# Reading a minibinder's interface with a GIY-YIG domain protein

## The starting design and how it sits

We begin with a minibinder of 63 residues that lays two helices against its target, a GIY-YIG domain-containing protein from Alphaproteobacteria.

Here is the target: MKPGYVYILTNKPGGVLYIGVTSDLSQRIAQHRSRAVPGFTRDYNCERLVWCERFDSIEDARTFEHRMKKWNRAWKVARIEERNPDWRDLFEDGLMP

And here is the starting design: MSERERELRREIREARRHIRILRRNIPVEEPSSRRVFEGMLEAYQDELASLLEELAEEIRRNQ

Every complex we discuss is a computed model, and every binding outcome is a prediction from such a model, not a measurement.

On the binder's first helix, His18, Ile21 and Leu22 gather around target Phe40, while Glu14 and His18 lean on target Tyr44. Binder Arg17 hydrogen bonds to the backbone of target Gly39, and binder Glu11 forms a salt bridge with target Lys12.

On the binder's second helix, Val36 meets target Arg35, Phe37 meets target Val37, and Met40 and Ala43 rest on target Tyr18. The binder has its own Tyr44, which touches target Val16 and Phe40 and hydrogen bonds to the backbone of target Tyr44. Binder Glu47 also lies against target Val16.

All mutations are in the binder. We compare each mutant with the template, meaning the best design so far.

## The second helix near target His32 and Arg35

Take Val36Gly, which is a poorer predicted binder than the starting design. Valine rests against target Arg35, whereas the glycine mutant cannot be placed reliably on the target. Glycine has no side chain to offer and tends to loosen a helix, so either effect could be responsible.

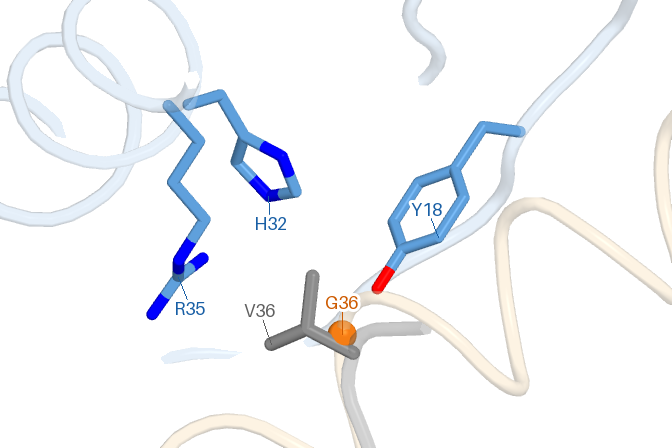
Val36Gly is laid onto the template's pose, with the old side chain in gray, the new residue in orange, and target Tyr18, His32 and Arg35 in blue. Throughout, dashed lines are the polar contacts of just the one model drawn; the discussion ignores those that don't recur across predictions.

Val36Ala + Ala43Thr is also predicted to diminish binding. It shortens the side chain facing target Arg35 and puts a branched, polar one where alanine meets target Tyr18. The model again finds no dependable arrangement, so we have no new contacts to read, and we cannot divide the blame.

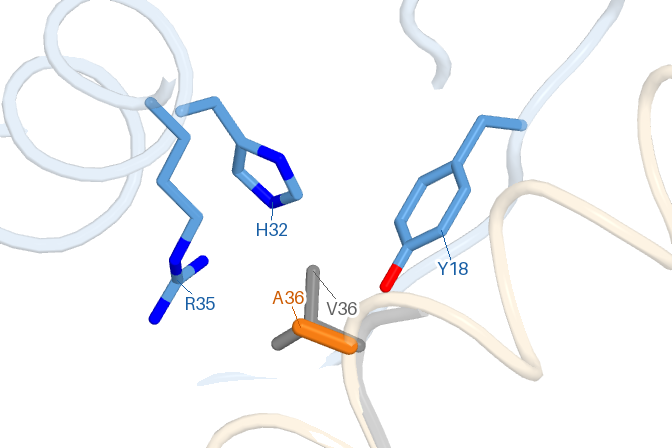
Val36Ala is overlaid on the template's pose beside target Tyr18, His32 and Arg35.

With His18Asn + Val36Met, we get a far better predicted binder. Binder Asn18 keeps the histidine's contacts with target Phe40 and Tyr44. Methionine keeps valine's contact with target Arg35 and reaches on to Gln31 and His32, in a target helix. Elsewhere, binder Glu14 gains a hydrogen bond to target Tyr44, binder Leu22 meets target Val37, and binder Asn25 hydrogen bonds to the backbone of target Pro38.

A long, flexible, nonpolar side chain plausibly fits a surface that valine cannot reach, although the gain belongs to the pair. We carry both mutations forward in the new template.

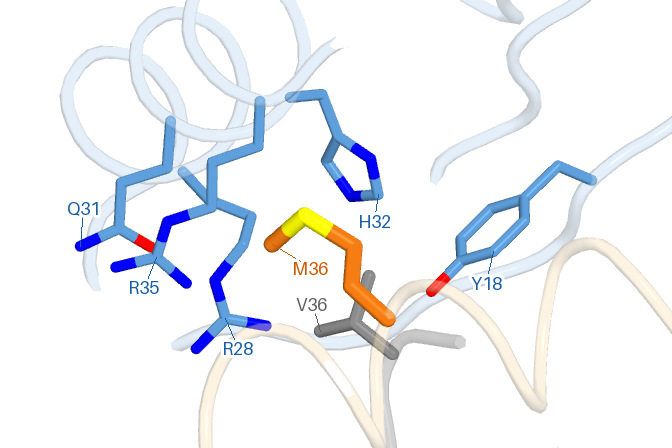
Val36Met is shown with target Tyr18, Arg28, Gln31, His32 and Arg35.

Glu14Tyr + Met36Ser is predicted to diminish binding sharply. In the template, the glutamate hydrogen bonds to target Tyr44 and the methionine spans target Gln31, His32 and Arg35. The mutant has no trustworthy placement. Serine seems too short to do methionine's job, but the bulky tyrosine may contribute too.

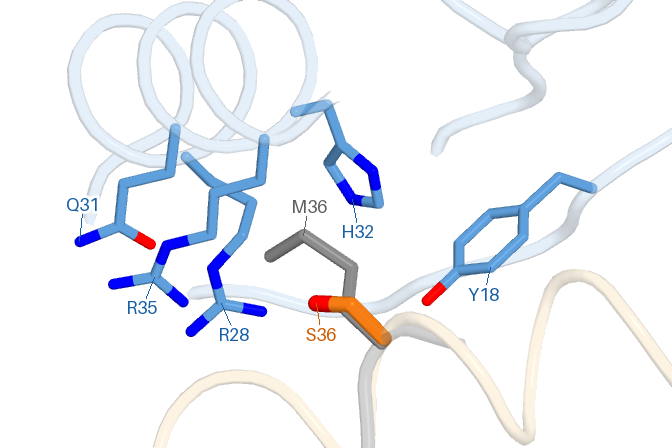
Met36Ser is superimposed on the template's pose near target Gln31, His32 and Arg35.

Now consider Asn25Ile + Met36Ile, a far poorer predicted binder. Binder Ile36 touches the same target residues as methionine. Binder Ile25 stays against target Pro38, but its side chain cannot make the hydrogen bond. Binder Ile21 loses target Gly39, while binder Ser33 and Phe37 gain a hydrogen bond and a packing contact, respectively, with target Arg35.

These exchanges hardly explain so large a drop. Perhaps the lost hydrogen bond matters, or perhaps branched isoleucine fits the same neighbors less well.

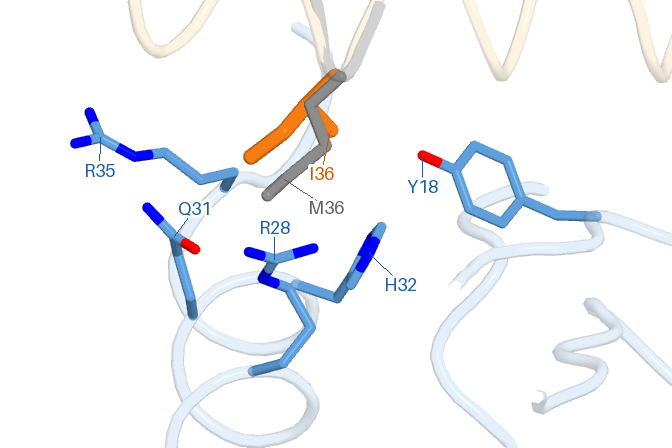
Met36Ile appears among target Tyr18, Arg28, Gln31, His32 and Arg35.

On its own, Met36His makes a much poorer predicted binder. Histidine touches target His32 and hydrogen bonds to it, but gives up target Gln31 and Arg35. Farther off, binder Asn25 loses its hydrogen bond to target Pro38, binder Phe37 leaves that proline, and the salt bridge from binder Glu42 to target Lys69 disappears. We can infer that a rigid, polar ring substitutes badly for methionine, even when it brings a hydrogen bond.

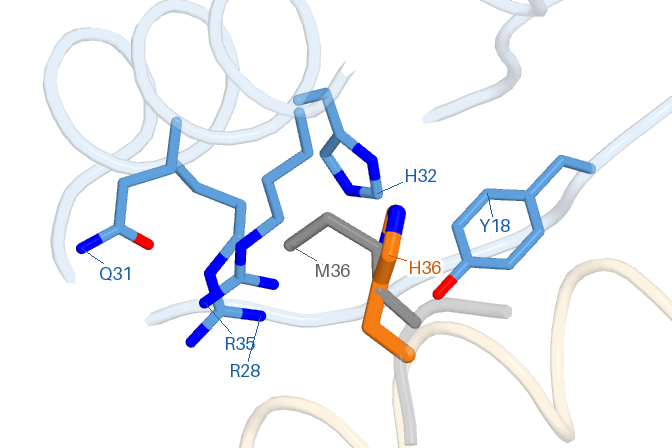
Met36His is drawn with target Tyr18, Arg28, Gln31, His32 and Arg35.

## Around the target loop at Pro38 and Phe40

Tyr44Ile is predicted to diminish binding. Isoleucine preserves the contacts with target Val16 and Phe40, but it has no hydroxyl, and the hydrogen bond to the backbone of target Tyr44 goes. So do the hydrogen bonds from binder Glu14 and Asn25, and the contact between binder Leu22 and target Val37. The binder's tyrosine therefore seems to help seat the neighboring helix as well as its own.

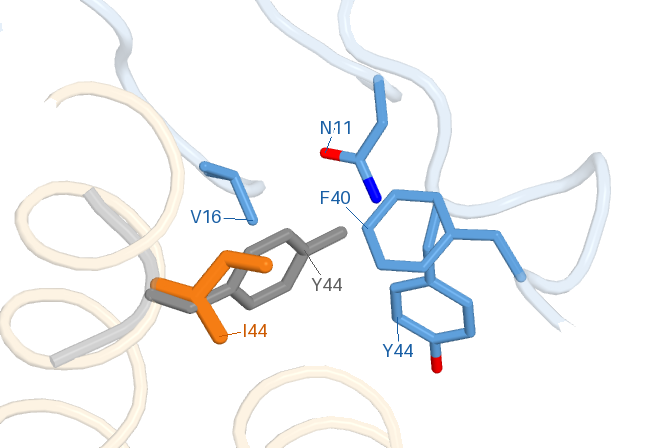
The binder's Tyr44Ile is shown with the target's Asn11, Val16, Phe40 and Tyr44.

Asn25Met + Pro31Gly gives us a poorer predicted binder. Methionine lies against target Val37 and Pro38 but lacks asparagine's hydrogen bond to the loop backbone. Binder Phe37 shifts from target Pro38 to Arg35, binder Glu11 gains a salt bridge with target Lys12, and binder Glu42 loses its bridge with target Lys69. Binder position 31 makes no lasting contact before or after, so any effect of the glycine probably comes through flexibility.

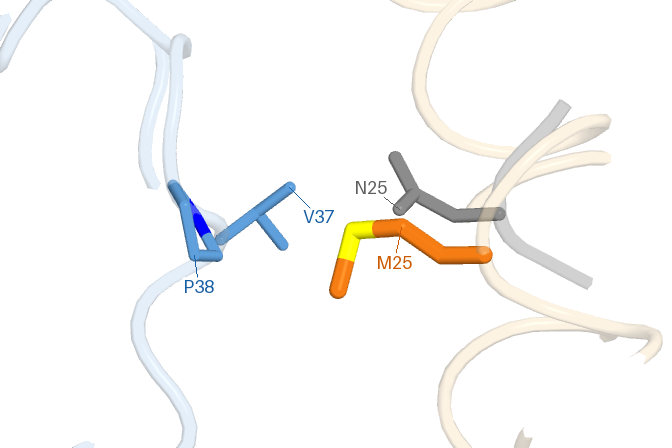
Asn25Met is seen beside target Val37 and Pro38.

For Asn25Glu + Met36Gln, the prediction is greatly diminished binding. Binder Glu25 leaves target Pro38 for a salt bridge with target Arg42. Binder Gln36 leaves methionine's partners for target Tyr18, Ile19 and Lys69, hydrogen bonding to the backbone of that isoleucine. Notice that the whole binder now sits differently. These attractive polar contacts belong to another arrangement, and they apparently fail to repay what is lost.

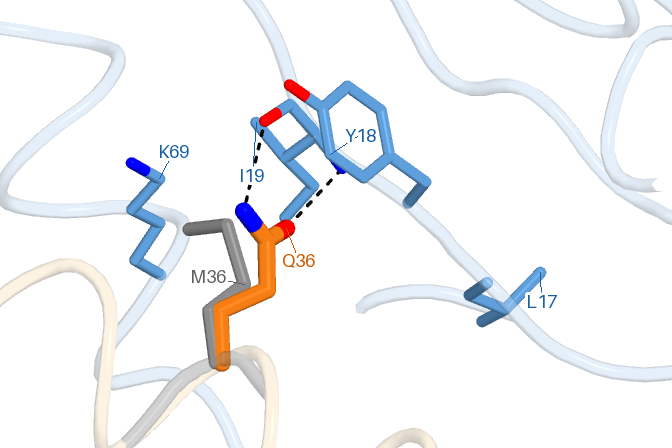
Met36Gln is shown with target Leu17, Tyr18, Ile19 and Lys69, with the old binder laid onto the new pose.

Asn18Lys + Asn25Ser is a poorer predicted binder than the template. Lysine still touches target Phe40 and Tyr44, but serine only grazes target Val37 and Pro38 and makes no hydrogen bond to the backbone. Binder Ile21 also loses target Gly39. A looser hold on this loop is a reasonable explanation, though we cannot exclude a cost from lysine's charge.

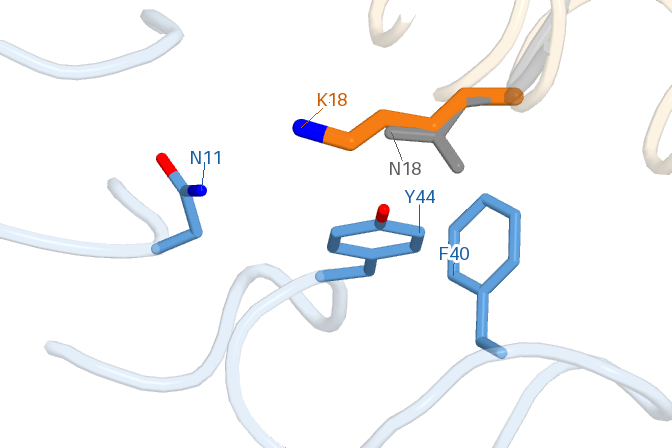
Asn18Lys is pictured with target Asn11, Phe40 and Tyr44.

## The second helix near target Val16

Glu47Tyr is predicted to boost binding. Glutamate touches only target Val16, whereas tyrosine also covers target Gly15 and Arg73. Meanwhile binder Glu11 gains its salt bridge with target Lys12, and binder Glu42 loses the one with target Lys69. A broad aromatic ring plausibly suits a surface built from glycine backbone, valine and arginine's long side chain. This mutation joins His18Asn + Val36Met in the template.

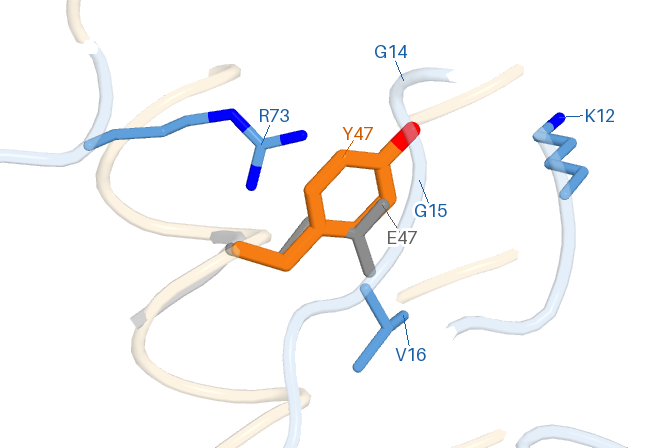
Glu47Tyr is shown with target Lys12, Gly14, Gly15, Val16 and Arg73.

At the same position, Tyr47Gln yields a poorer predicted binder. Glutamine keeps target Val16 but loses target Gly15 and Arg73, leaving the same footprint as glutamate. Because glutamine is neutral, this suggests that tyrosine's advantage comes from the surface its ring covers, beyond the mere removal of a negative charge.

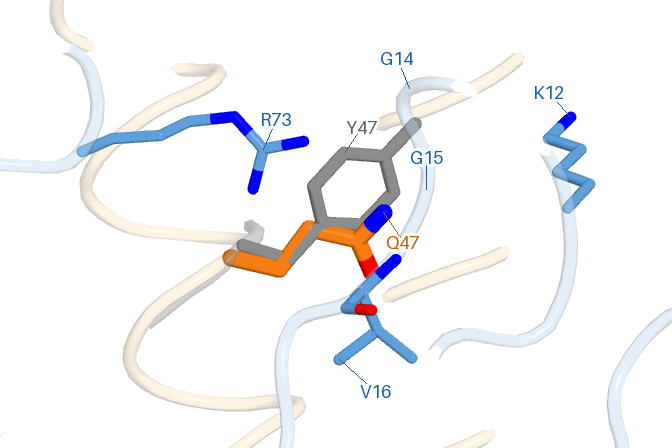
Tyr47Gln appears beside target Lys12, Gly14, Gly15, Val16 and Arg73.

## The face toward target His32 and Tyr18

In the present template, Met36His is predicted to diminish binding. Here methionine contacts just target His32, while histidine touches target His32 and Arg35 and hydrogen bonds to the former. The contacts alone do not explain the loss. Still, histidine has now fallen short in two backgrounds, which suggests a preference for methionine's pliable, nonpolar chain.

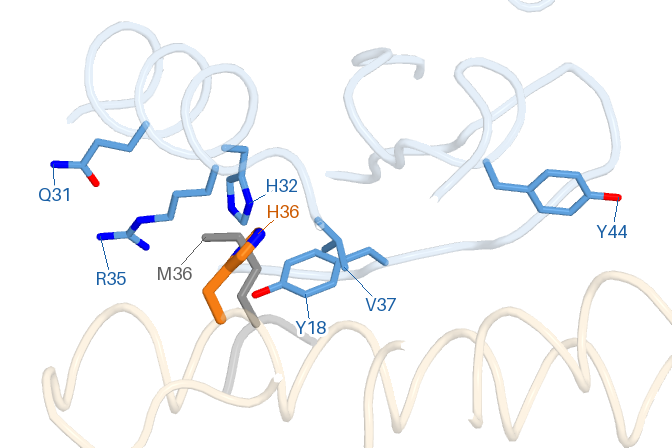
Met36His is drawn among target Tyr18, Gln31, His32, Arg35, Val37 and Tyr44.

One helical turn along, Met40Ile leaves predicted binding about the same. Methionine touches Tyr18, on a target strand, and also target Cys46, while isoleucine retains only the tyrosine. Nonpolar contact with that ring may be enough here. The template keeps Met40.

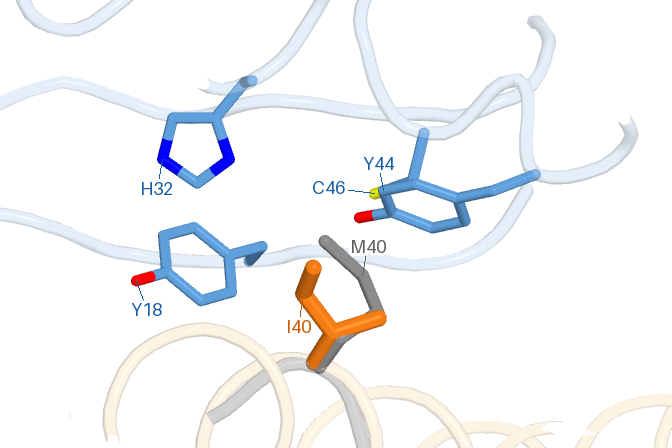
Met40Ile is shown with target Tyr18, His32, Tyr44 and Cys46.

## Across the interface, from target Pro38 to Arg73

Asn25His makes no appreciable difference to predicted binding. In this template the asparagine only brushes target Pro38, without its earlier hydrogen bond, so there may be little to lose by replacing it. Histidine makes fuller contact with target Val37 and Pro38, to no evident advantage, and binder Asn25 stays.

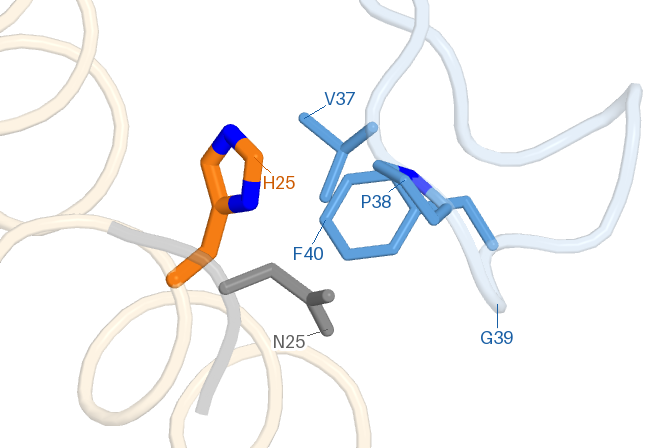
Asn25His is seen with target Val37, Pro38, Gly39 and Phe40.

Ile21Glu + Ser50Thr comes out roughly level with the template in predicted binding. Binder position 21 trades target Phe40 for target Tyr44, and threonine settles against target Arg73, which serine only skims. Target Phe40 also loses binder Leu22 but picks up binder Met36 and Met40, and the Tyr44 residues of the two chains come into contact. The gains and losses may simply cancel. Neither mutation is carried forward.

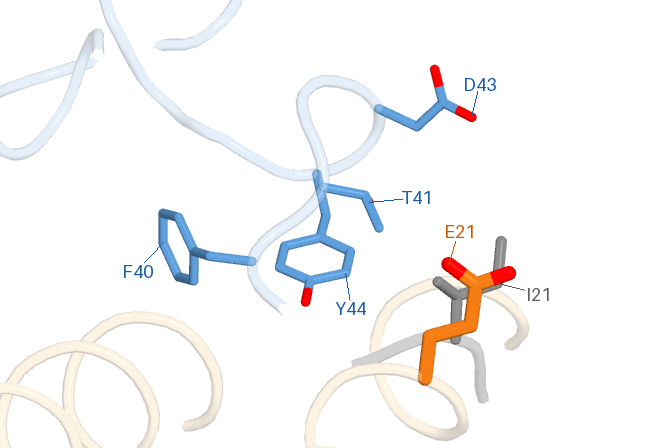
Ile21Glu is pictured with target Phe40, Thr41, Asp43 and Tyr44.

Ala43Trp + Ser50Asp is a far poorer predicted binder. In the template, alanine sits against target Tyr18 and serine lies just within reach of target Arg73. With both replaced, the model cannot settle on how the binder sits. Tryptophan may be too large for alanine's space, though aspartate adds a charge and is poorly suited to helices, so it could share the blame.

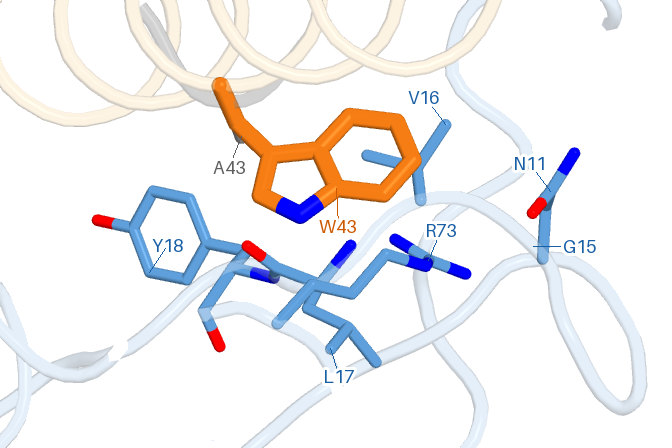
Ala43Trp is laid onto the template's pose near target Asn11, Gly15, Val16, Leu17, Tyr18 and Arg73.

## The interface as a whole

The best design of the series carries His18Asn + Val36Met + Glu47Tyr. It is a far better predicted binder than the starting design, and its interface is modeled with confidence.

Here is its sequence: MSERERELRREIREARRNIRILRRNIPVEEPSSRRMFEGMLEAYQDYLASLLEELAEEIRRNQ

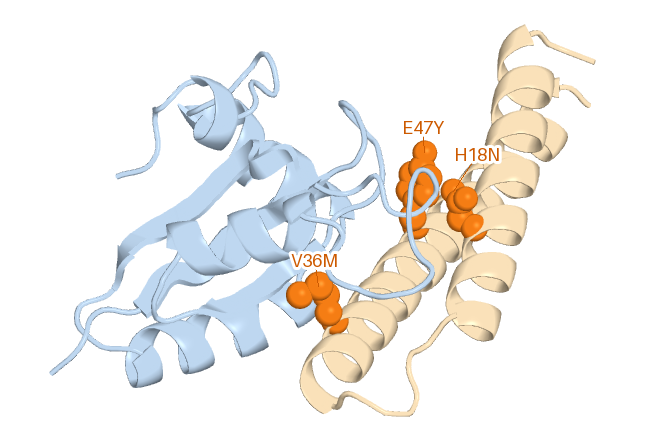
The whole final complex shows the target in pale blue and the binder in pale orange, with side chains that differ from the start as orange spheres.

So what does this target want from a binder? The predictions favor a largely nonpolar face on the second helix, with flexible methionine at 36 against target His32 and tyrosine at 47 across target Gly15, Val16 and Arg73. At binder position 44, beside target Val16, they prefer tyrosine to isoleucine. Either methionine or isoleucine serves at 40 against target Tyr18. The best design also keeps small Ala43 on that ring and Phe37 on target Val37, though neither is varied alone.

On the first helix, the favored design sets Ile21 and Leu22 against target Phe40 and pairs Glu11 with target Lys12. It has asparagine at 18, whose separate contribution is unknown, and there appears to be some latitude at 21 and 25.

The predictions argue against glycine or histidine at binder position 36, and against glutamate or glutamine at 47. More tentatively, since the evidence comes from paired mutations, they discourage alanine, serine, isoleucine or glutamine at 36, and a bulky residue at 43 together with aspartate at 50. Overall, they favor side chains that fit the target's surface while keeping both helices seated, and an added hydrogen bond or salt bridge does not reliably make up for that fit.